Target, the copper chaperone PCu(A)C from Ignavibacteria: MKKLMIIVLSLFIFFGCQEQKEEQIKEKESAKSELQKAMKEAETGLHIVDAWVRPAAMNRNTGVFFSVMNHTDDNDTLIAAKTDIAEETEIHETFKQGDDMMGMREVEFIVIEAGTVLEFKPMSYHVMLINLNEELLPEQEIELKLEFKQAGELKIKAKVEDRMPKMQTKEDKTKMEM

Starting design, a 76-residue minibinder: QKPPSRYFQNVLRIFQLMVADVERRNITRESEDRAVDEIMRKYVPKLPGTMSRDQVRQAARALRRMVRALIRIQLN

Modelled complex:
């Protein structure tokens, strides 16, 4: 850790001396920012990837789906979701009630075990947006804030996509007791 | 203060090796992509075998971004 930070800081000392062109200065500052961002994201250890939301008309409900990667040494817990484009948000679980029947219910929280990946996908967990205040059309992007008990608030961008459901398997590797 | 996760400690250990290697090379703007690939190929396999496949993939993504950014800092 210390050697890495010292090396990065040493490179910053070169900034602003000599006859560097303005374009080179901008490129160096951009690279420093990218390094800091990449290190911060790796340090956080909890990542949301592949986020998408179903198209839907105004005043309707829709689902938001994504994967949560927990690379930390501790369990974390998704406790809330927020967005400006819906009246309410809820965390939902979908499960089989019978051969061809599916149930859906709100849950208060979802545990993401240390060192695991939990998929929020159709026919499983998802975030429900209740009473959209605008229409969602394919190729648009929405912002959602997810609150985790340990990691805090994470902003994600979800692309509006009309994805075909994938075949579900009976095995689920998303939860393990620690 | 909470200590860094084992995952992040592993990422930093490998990045430290990458930094040392970058300092020994004569990297140019023309050789940047090749240097990134060579350094990734050399050091990513040194990530501990106890890491899951998903952890290794995510660490590799992070390390590639970090080493490319480091090279670009030194080029400018």
């Amino acid at each position: 850790m210390k050697k890495l930070m010292i090396i990065v800081l040493s490179l910053f000392i070169f900034f602003g001396c000599q006859e560097q062109k303005e374009e080179q200065i901008k490129e160096k500052e951009s690279a420093k920012s990218e390094l800091q961002k990449a290190m911060k994201e790796a340090e956080t250890g909890l990542h949301i990837v592949d986020a998408w939301v179903r198209p839907a008309a105004m005043n309707r409900n829709t689902g938001v789906f994504f994967s949560v990667m927990n690379h930390t040494d501790d369990n974390d817990t998704l406790i809330a979701a927020k967005t400006d484009i819906a009246e309410e948000t809820e965390i939902h679980e979908t499960f089989k009630q019978g051969d061809d029947m599916m149930g859906m219910r709100e849950v208060e929280f979802i545990v993401i075990e240390a060192g695991t990946v939990l998929e929020f996908k159709p026919m499983s967990y998802h975030v429900m947006l209740i009473n959209l205040n605008e229409e969602l059309l394919p190729e648009q992007e929405i912002e959602l804030k997810l609150e985790f008990k340990q990691a805090g608030e994470l902003k994600i961008k979800a692309k509006v996509e009309d994805r075909m459901p994938k075949m579900q398997t009976k095995e689920d590797k998303t939860k393990m007791e620690m | 203060q909470k200590p860094p996760s084992r995952y992040f400690q592993n990422v930093l250990r490998i990045f430290q090796l990458m930094v040392a290697d970058v300092e020994r090379r004569n990297i140019t703007r023309e050789s940047e992509d090749r240097a990134v690939d060579e350094i990734m190929r050399k050091y990513v396999p040194k990530l501990p075998g106890t890491m899951s496949r998903d952890q290794v993939r995510q660490a590799a993504r992070a390390l590639r971004r970090m080493v490319r950014a480091l090279i670009r800092i030194q080029l400018n």

The site spans a target helix, roughly Q24 to E43, and neighboring strands and loops bearing H47, H71 and D73. The binder meets it mainly with helices 1 and 3. Every structure and binding outcome here is computed from a model, not measured.

## Variant 1

The binder's R6 and F8, in helix 1, respectively make a backbone hydrogen bond to target D73 and lie against target A42 and E43. Its R65, in helix 3, forms salt bridges with target E34 and E41. Do R6->N, F8->I and R65->H together improve or worsen binding?

Prediction: They worsen it greatly. The model cannot place this binder reliably, so no contacts explain the loss. The starting design stays.

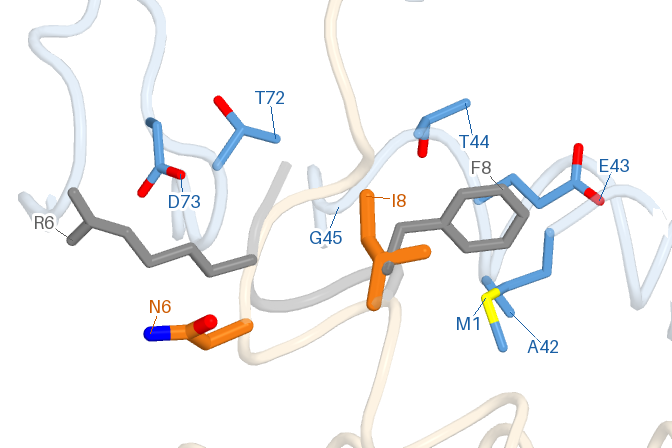
F8->I and R6->N near target A42, E43 and D73, with old side chains gray, new ones orange and target residues blue. Each close-up shows one of several predicted models, with close polar atoms joined by dashes; a bond that most other predictions lack is treated as absent in the text.

## Variant 2

Q58, in helix 3, rests against target H47 and H71. How would you rate Q58->Y?

Prediction: Neutral, most likely. The tyrosine lies on target V49 and M69 instead, perhaps trading one patch for an equivalent one. It is not kept.

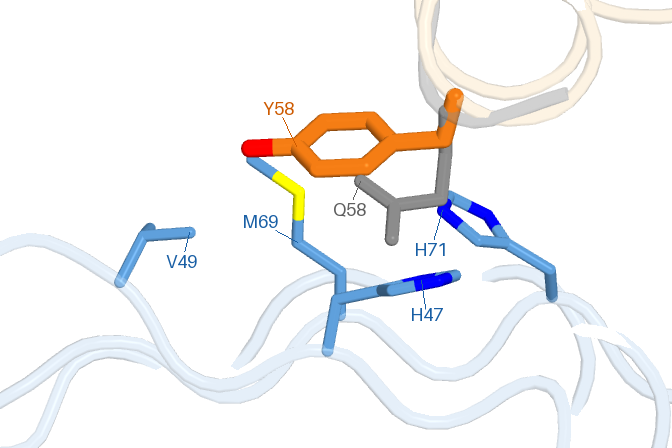
Q58->Y with target H47, V49, M69 and H71.

## Variant 3

Does pairing R6->N, beside target D73, with Q58->Y, beside target H47 and H71, damage binding?

Prediction: It doesn't; binding is stable. N6 retains the backbone hydrogen bond, while Y58 touches both histidines and hydrogen-bonds to H47. Neither is kept, but the tolerance of R6->N suggests that variant 1 suffered from its other changes.

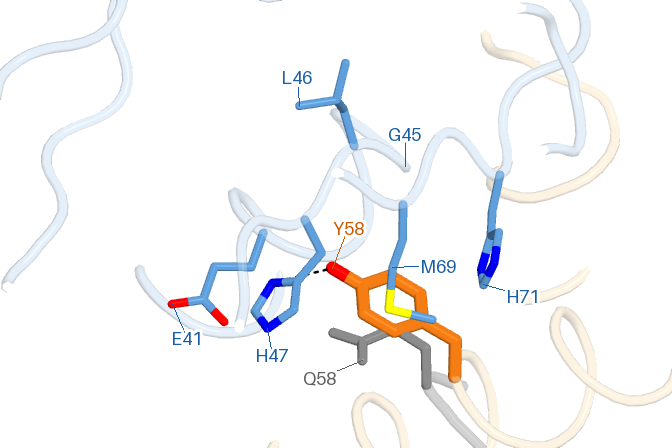
Q58->Y with target E41, H47, M69 and H71.

## Variant 4

Q16, in helix 1, has no lasting target contact. Does Q16->R, combined with Q58->Y beside the target histidines, help or hurt?

Prediction: It helps, and this becomes the best design so far. Y58 covers target H47, V49, M69 and H71, a surface suited to a broad ring. Since Q58->Y alone is neutral, R16 appears to contribute, although it stays clear of the target and the contacts don't show how.

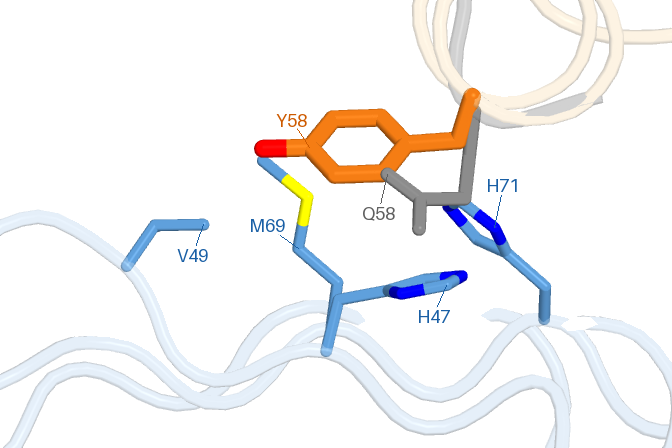
Q58->Y with target H47, V49, M69 and H71.

## Variant 5

In helix 1, Y7 touches target G45 and H71, and F8 target A42 and E43. A69, in helix 3, sits against target E34 and L35. Rate Y7->F, F8->A and A69->Q together.

Prediction: Very harmful, most likely, so none is kept. F7 retains only H71 and A8 only E43. Q69 adds target A31, while binder R65 loses its salt bridge to E34. Thinner helix 1 packing may matter, but no change is isolated.

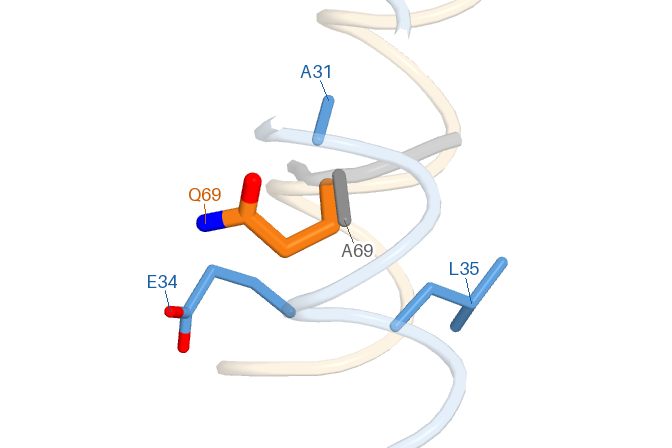
A69->Q with target A31, E34 and L35.

## Variant 6

D54, in helix 3, grazes target M69 and H71. Do Y7->F, D54->P and Y58->Q, all around target H71, damage binding?

Prediction: They do, severely, and are discarded. No dependable pose emerges. Proline can disrupt a helix, but any of these changes could be responsible.

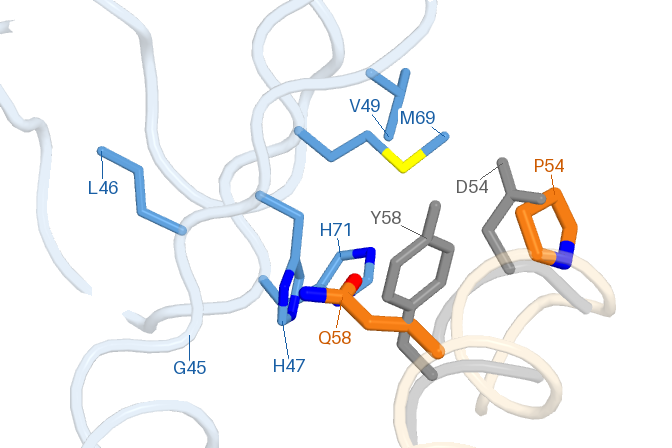
Y58->Q and D54->P near target H47, V49, M69 and H71, with the variant laid onto the earlier pose.

## Variant 7

Q55, in helix 3, leans on target H71. Does Q55->E improve or worsen binding?

Prediction: It worsens it, so Q55 stays. E55 hydrogen-bonds to H71 and reaches target M69 and V117. However, binder R6 loses its hydrogen bond and salt bridge to target D73, and binder D54 nears target E119. Extra negative charge may suit these acidic surroundings poorly.

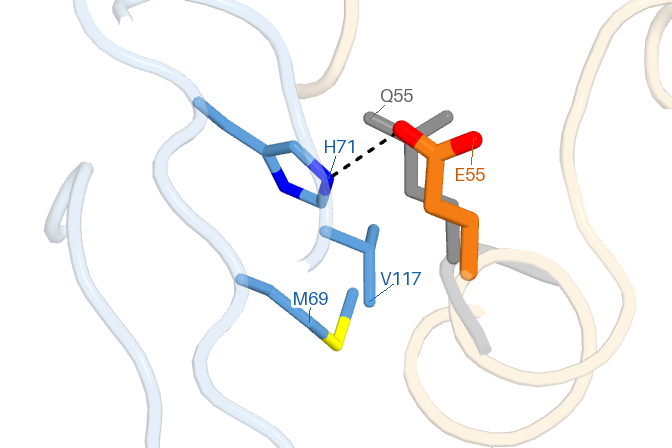
Q55->E with target M69, H71 and V117, with the old binder laid onto the new pose.

## Variant 8

D37, in helix 2, has no steady partner on the target. Rate D37->E together with Y7->F, beside target G45 and H71, and A69->L, beside target E34 and L35.

Prediction: Very harmful, most likely, and none is kept. L69 gains no partners, E37 remains off the interface, and F7 loses G45. Every variant carrying Y7->F fares badly, hinting that the hydroxyl matters, though it is never removed alone.

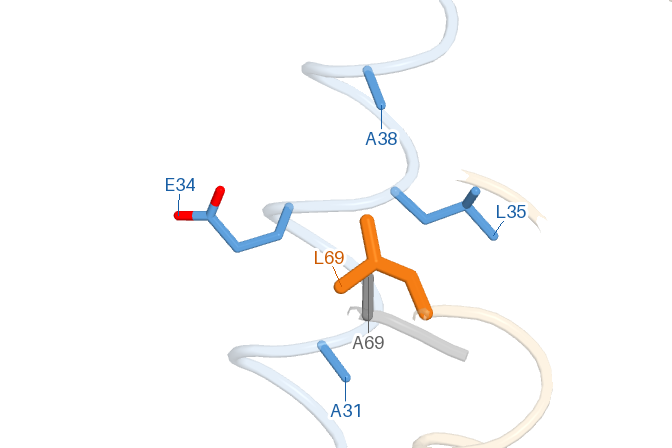
A69->L with target A31, E34, L35 and A38.

## Variant 9

S5, in the opening loop, touches target T72, while F15, in helix 1, covers target L35. Do S5->T and F15->A damage binding?

Prediction: They do, badly, and both are dropped. The model finds no reliable placement. Removing a large ring from an exposed leucine is a plausible cause, but S5->T cannot be excluded.

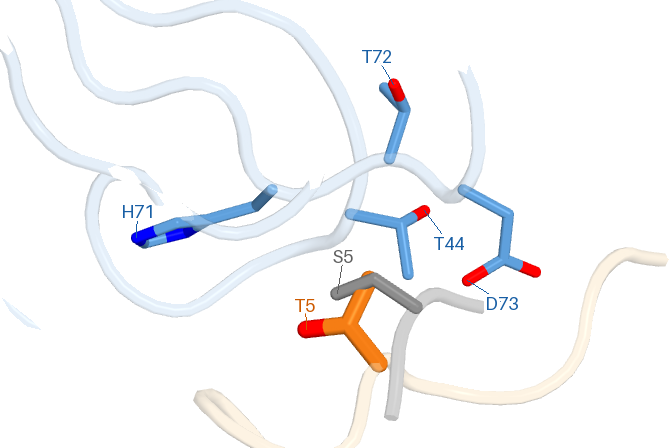
S5->T with target T44, H71, T72 and D73.

## Variant 10

I73, in helix 3, nestles among target K28, A31, K32 and L35. Does I73->E strengthen or weaken binding?

Prediction: It weakens it greatly, so I73 stays. The binder shifts, E73 touches only A31, and binder R65 loses target E34. Despite the lysines, this spot seems to favor a nonpolar partner, probably because their long carbon chains are themselves greasy.

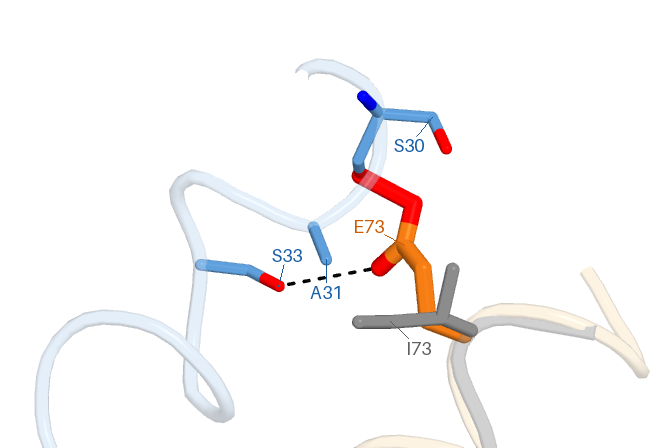
I73->E with target S30, A31 and S33, with the old binder laid onto the new pose.

## Variant 11

M66, in helix 3, fits against target L35, A38 and M39, near where F8 meets target A42 and E43. Rate F8->V with M66->W.

Prediction: Very harmful, most likely, and neither is kept. W66 adds A42, while V8 leaves it for target K40, E43 and T44. The binder moves, breaking its salt bridges from R6 to target D73 and R29 to target E27. The redistributed bulk may force a poorer fit.

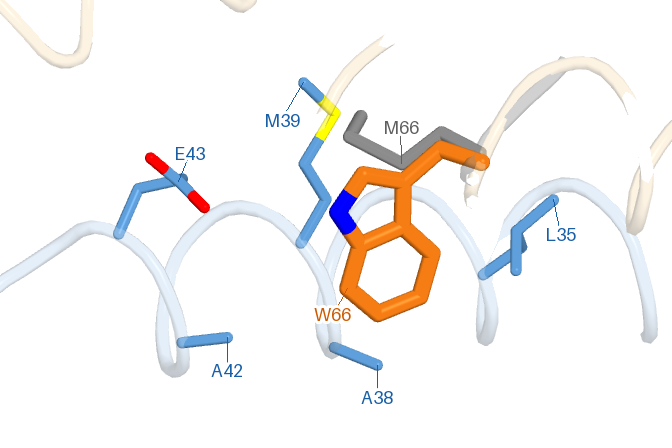
M66->W with target L35, A38, M39, A42 and E43, with the old binder laid onto the new pose.

## Variant 12

A62, in helix 3, only brushes target A38 and A42. Does A62->L damage binding?

Prediction: It doesn't; binding improves, giving a new best design so far. L62 presses against target E41 and A42, probably filling a gap. Binder L12 now reaches target M39, Y7 hydrogen-bonds to target H47, and Y58 gives up target M69 while hydrogen-bonding to E41.

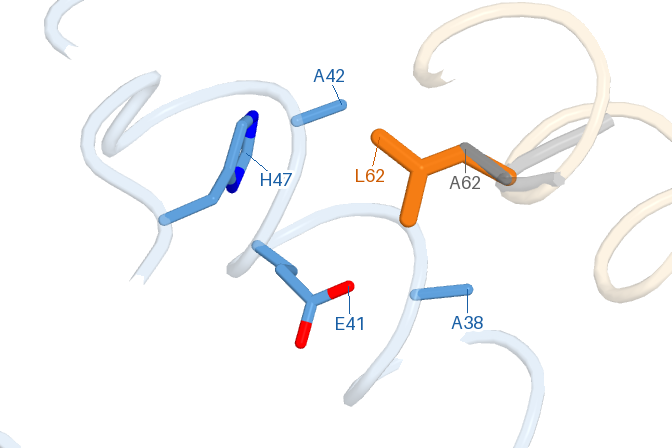
A62->L with target A38, E41, A42 and H47.

## Variant 13

V11, in helix 1, skims target A42. R65 forms salt bridges with target E34 and E41, and the terminal N76 touches target K28. Do V11->I, R65->L and N76->Q improve or worsen binding?

Prediction: They improve it, and all carry forward. I11 settles onto A42, while L65 and Q76 only graze target A38 and Q24, respectively. Closer packing may explain the gain, though no change is isolated. The R65 salt bridges appear dispensable here.

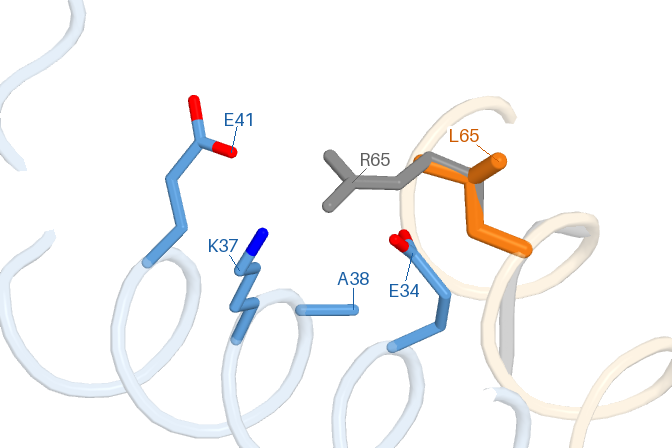
R65->L with target E34, K37, A38 and E41.

## Variant 14

Q55 still rests on target H71. Rate Q55->I.

Prediction: Very harmful, most likely, so Q55 remains. I55 adds target G115 and V117, but binder Y7 loses target G45 and H47, and binder K2 loses its hydrogen bond to target Q150. Like glutamate, isoleucine seems to gain local contacts while unsettling others.

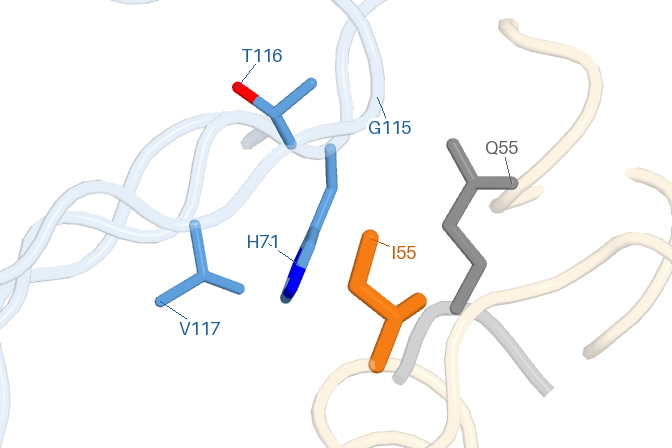
Q55->I with target H71, G115, T116 and V117.

## Variant 15

F8 still covers target A42 and E43. Does F8->M damage binding?

Prediction: It does, greatly, so F8 stays. M8 touches the same residues, but binder L12 loses target M39 and binder K2 loses target Q150. A rigid, flat ring may seat helix 1 better than a flexible chain, consistent with every other F8 replacement tried.

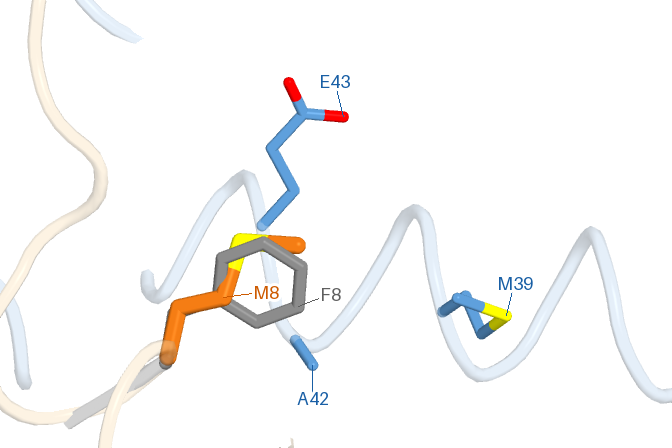
F8->M with target M39, A42 and E43.

## Variant 16

L12, in helix 1, lies against target M39. Does L12->F improve or worsen binding?

Prediction: Neither; it looks neutral. F12 also rests on M39, suggesting that either nonpolar side chain serves. L12 stays.

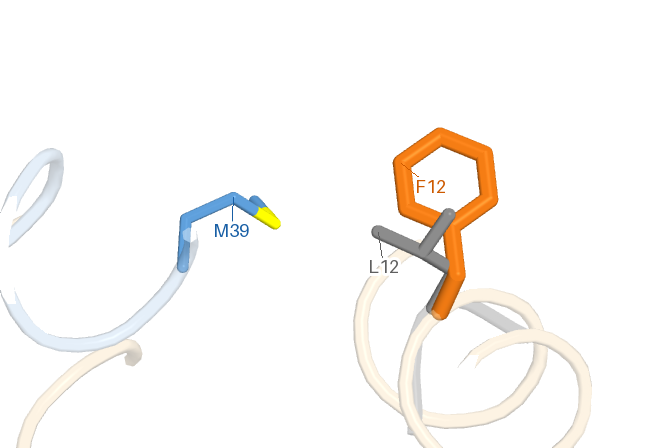
L12->F with target M39.

## What the target favors

The best design overall is variant 13, carrying V11->I, Q16->R, Q58->Y, A62->L, R65->L and N76->Q. It has a confidently modeled interface and is predicted to bind far better than the start.

Final sequence: QKPPSRYFQNILRIFRLMVADVERRNITRESEDRAVDEIMRKYVPKLPGTMSRDQVRYAARLLRLMVRALIRIQLQ

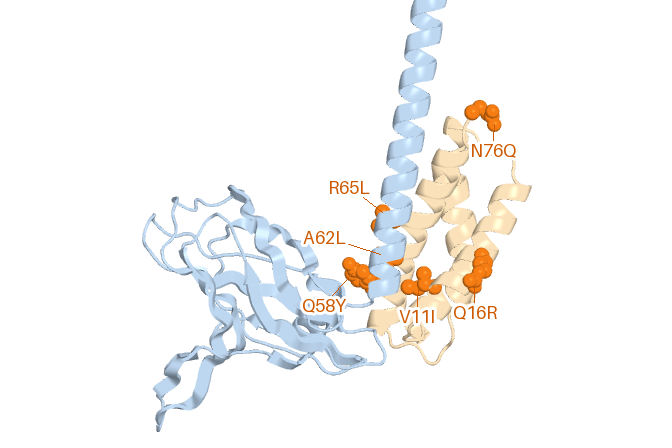
The final complex, with the target pale blue, the binder pale orange and side chains that differ from the start as orange spheres.

The predictions favor nonpolar cover along the target helix at A31, L35, A38, M39 and A42. The clearest evidence supports the binder's aromatic F8, nonpolar I73 and gap-filling L62. Binder I11, F15, M66 and A69 complete this surface, though none is tested alone, and position 12 accepts leucine or phenylalanine.

Around target H47 and H71, the predictions favor neutral side chains that can pack and hydrogen-bond: binder Y7, Q55 and, with less certainty, Y58. Binder K2, R6 and R29 pair with target D74, D73 and E27 at the edges, but a salt bridge from position 65 is not required.

The predictions argue against glutamate at binder positions 55 and 73, isoleucine at 55, and losing the ring at 8. Above all, they disfavor local gains in contact that loosen the rest of the interface.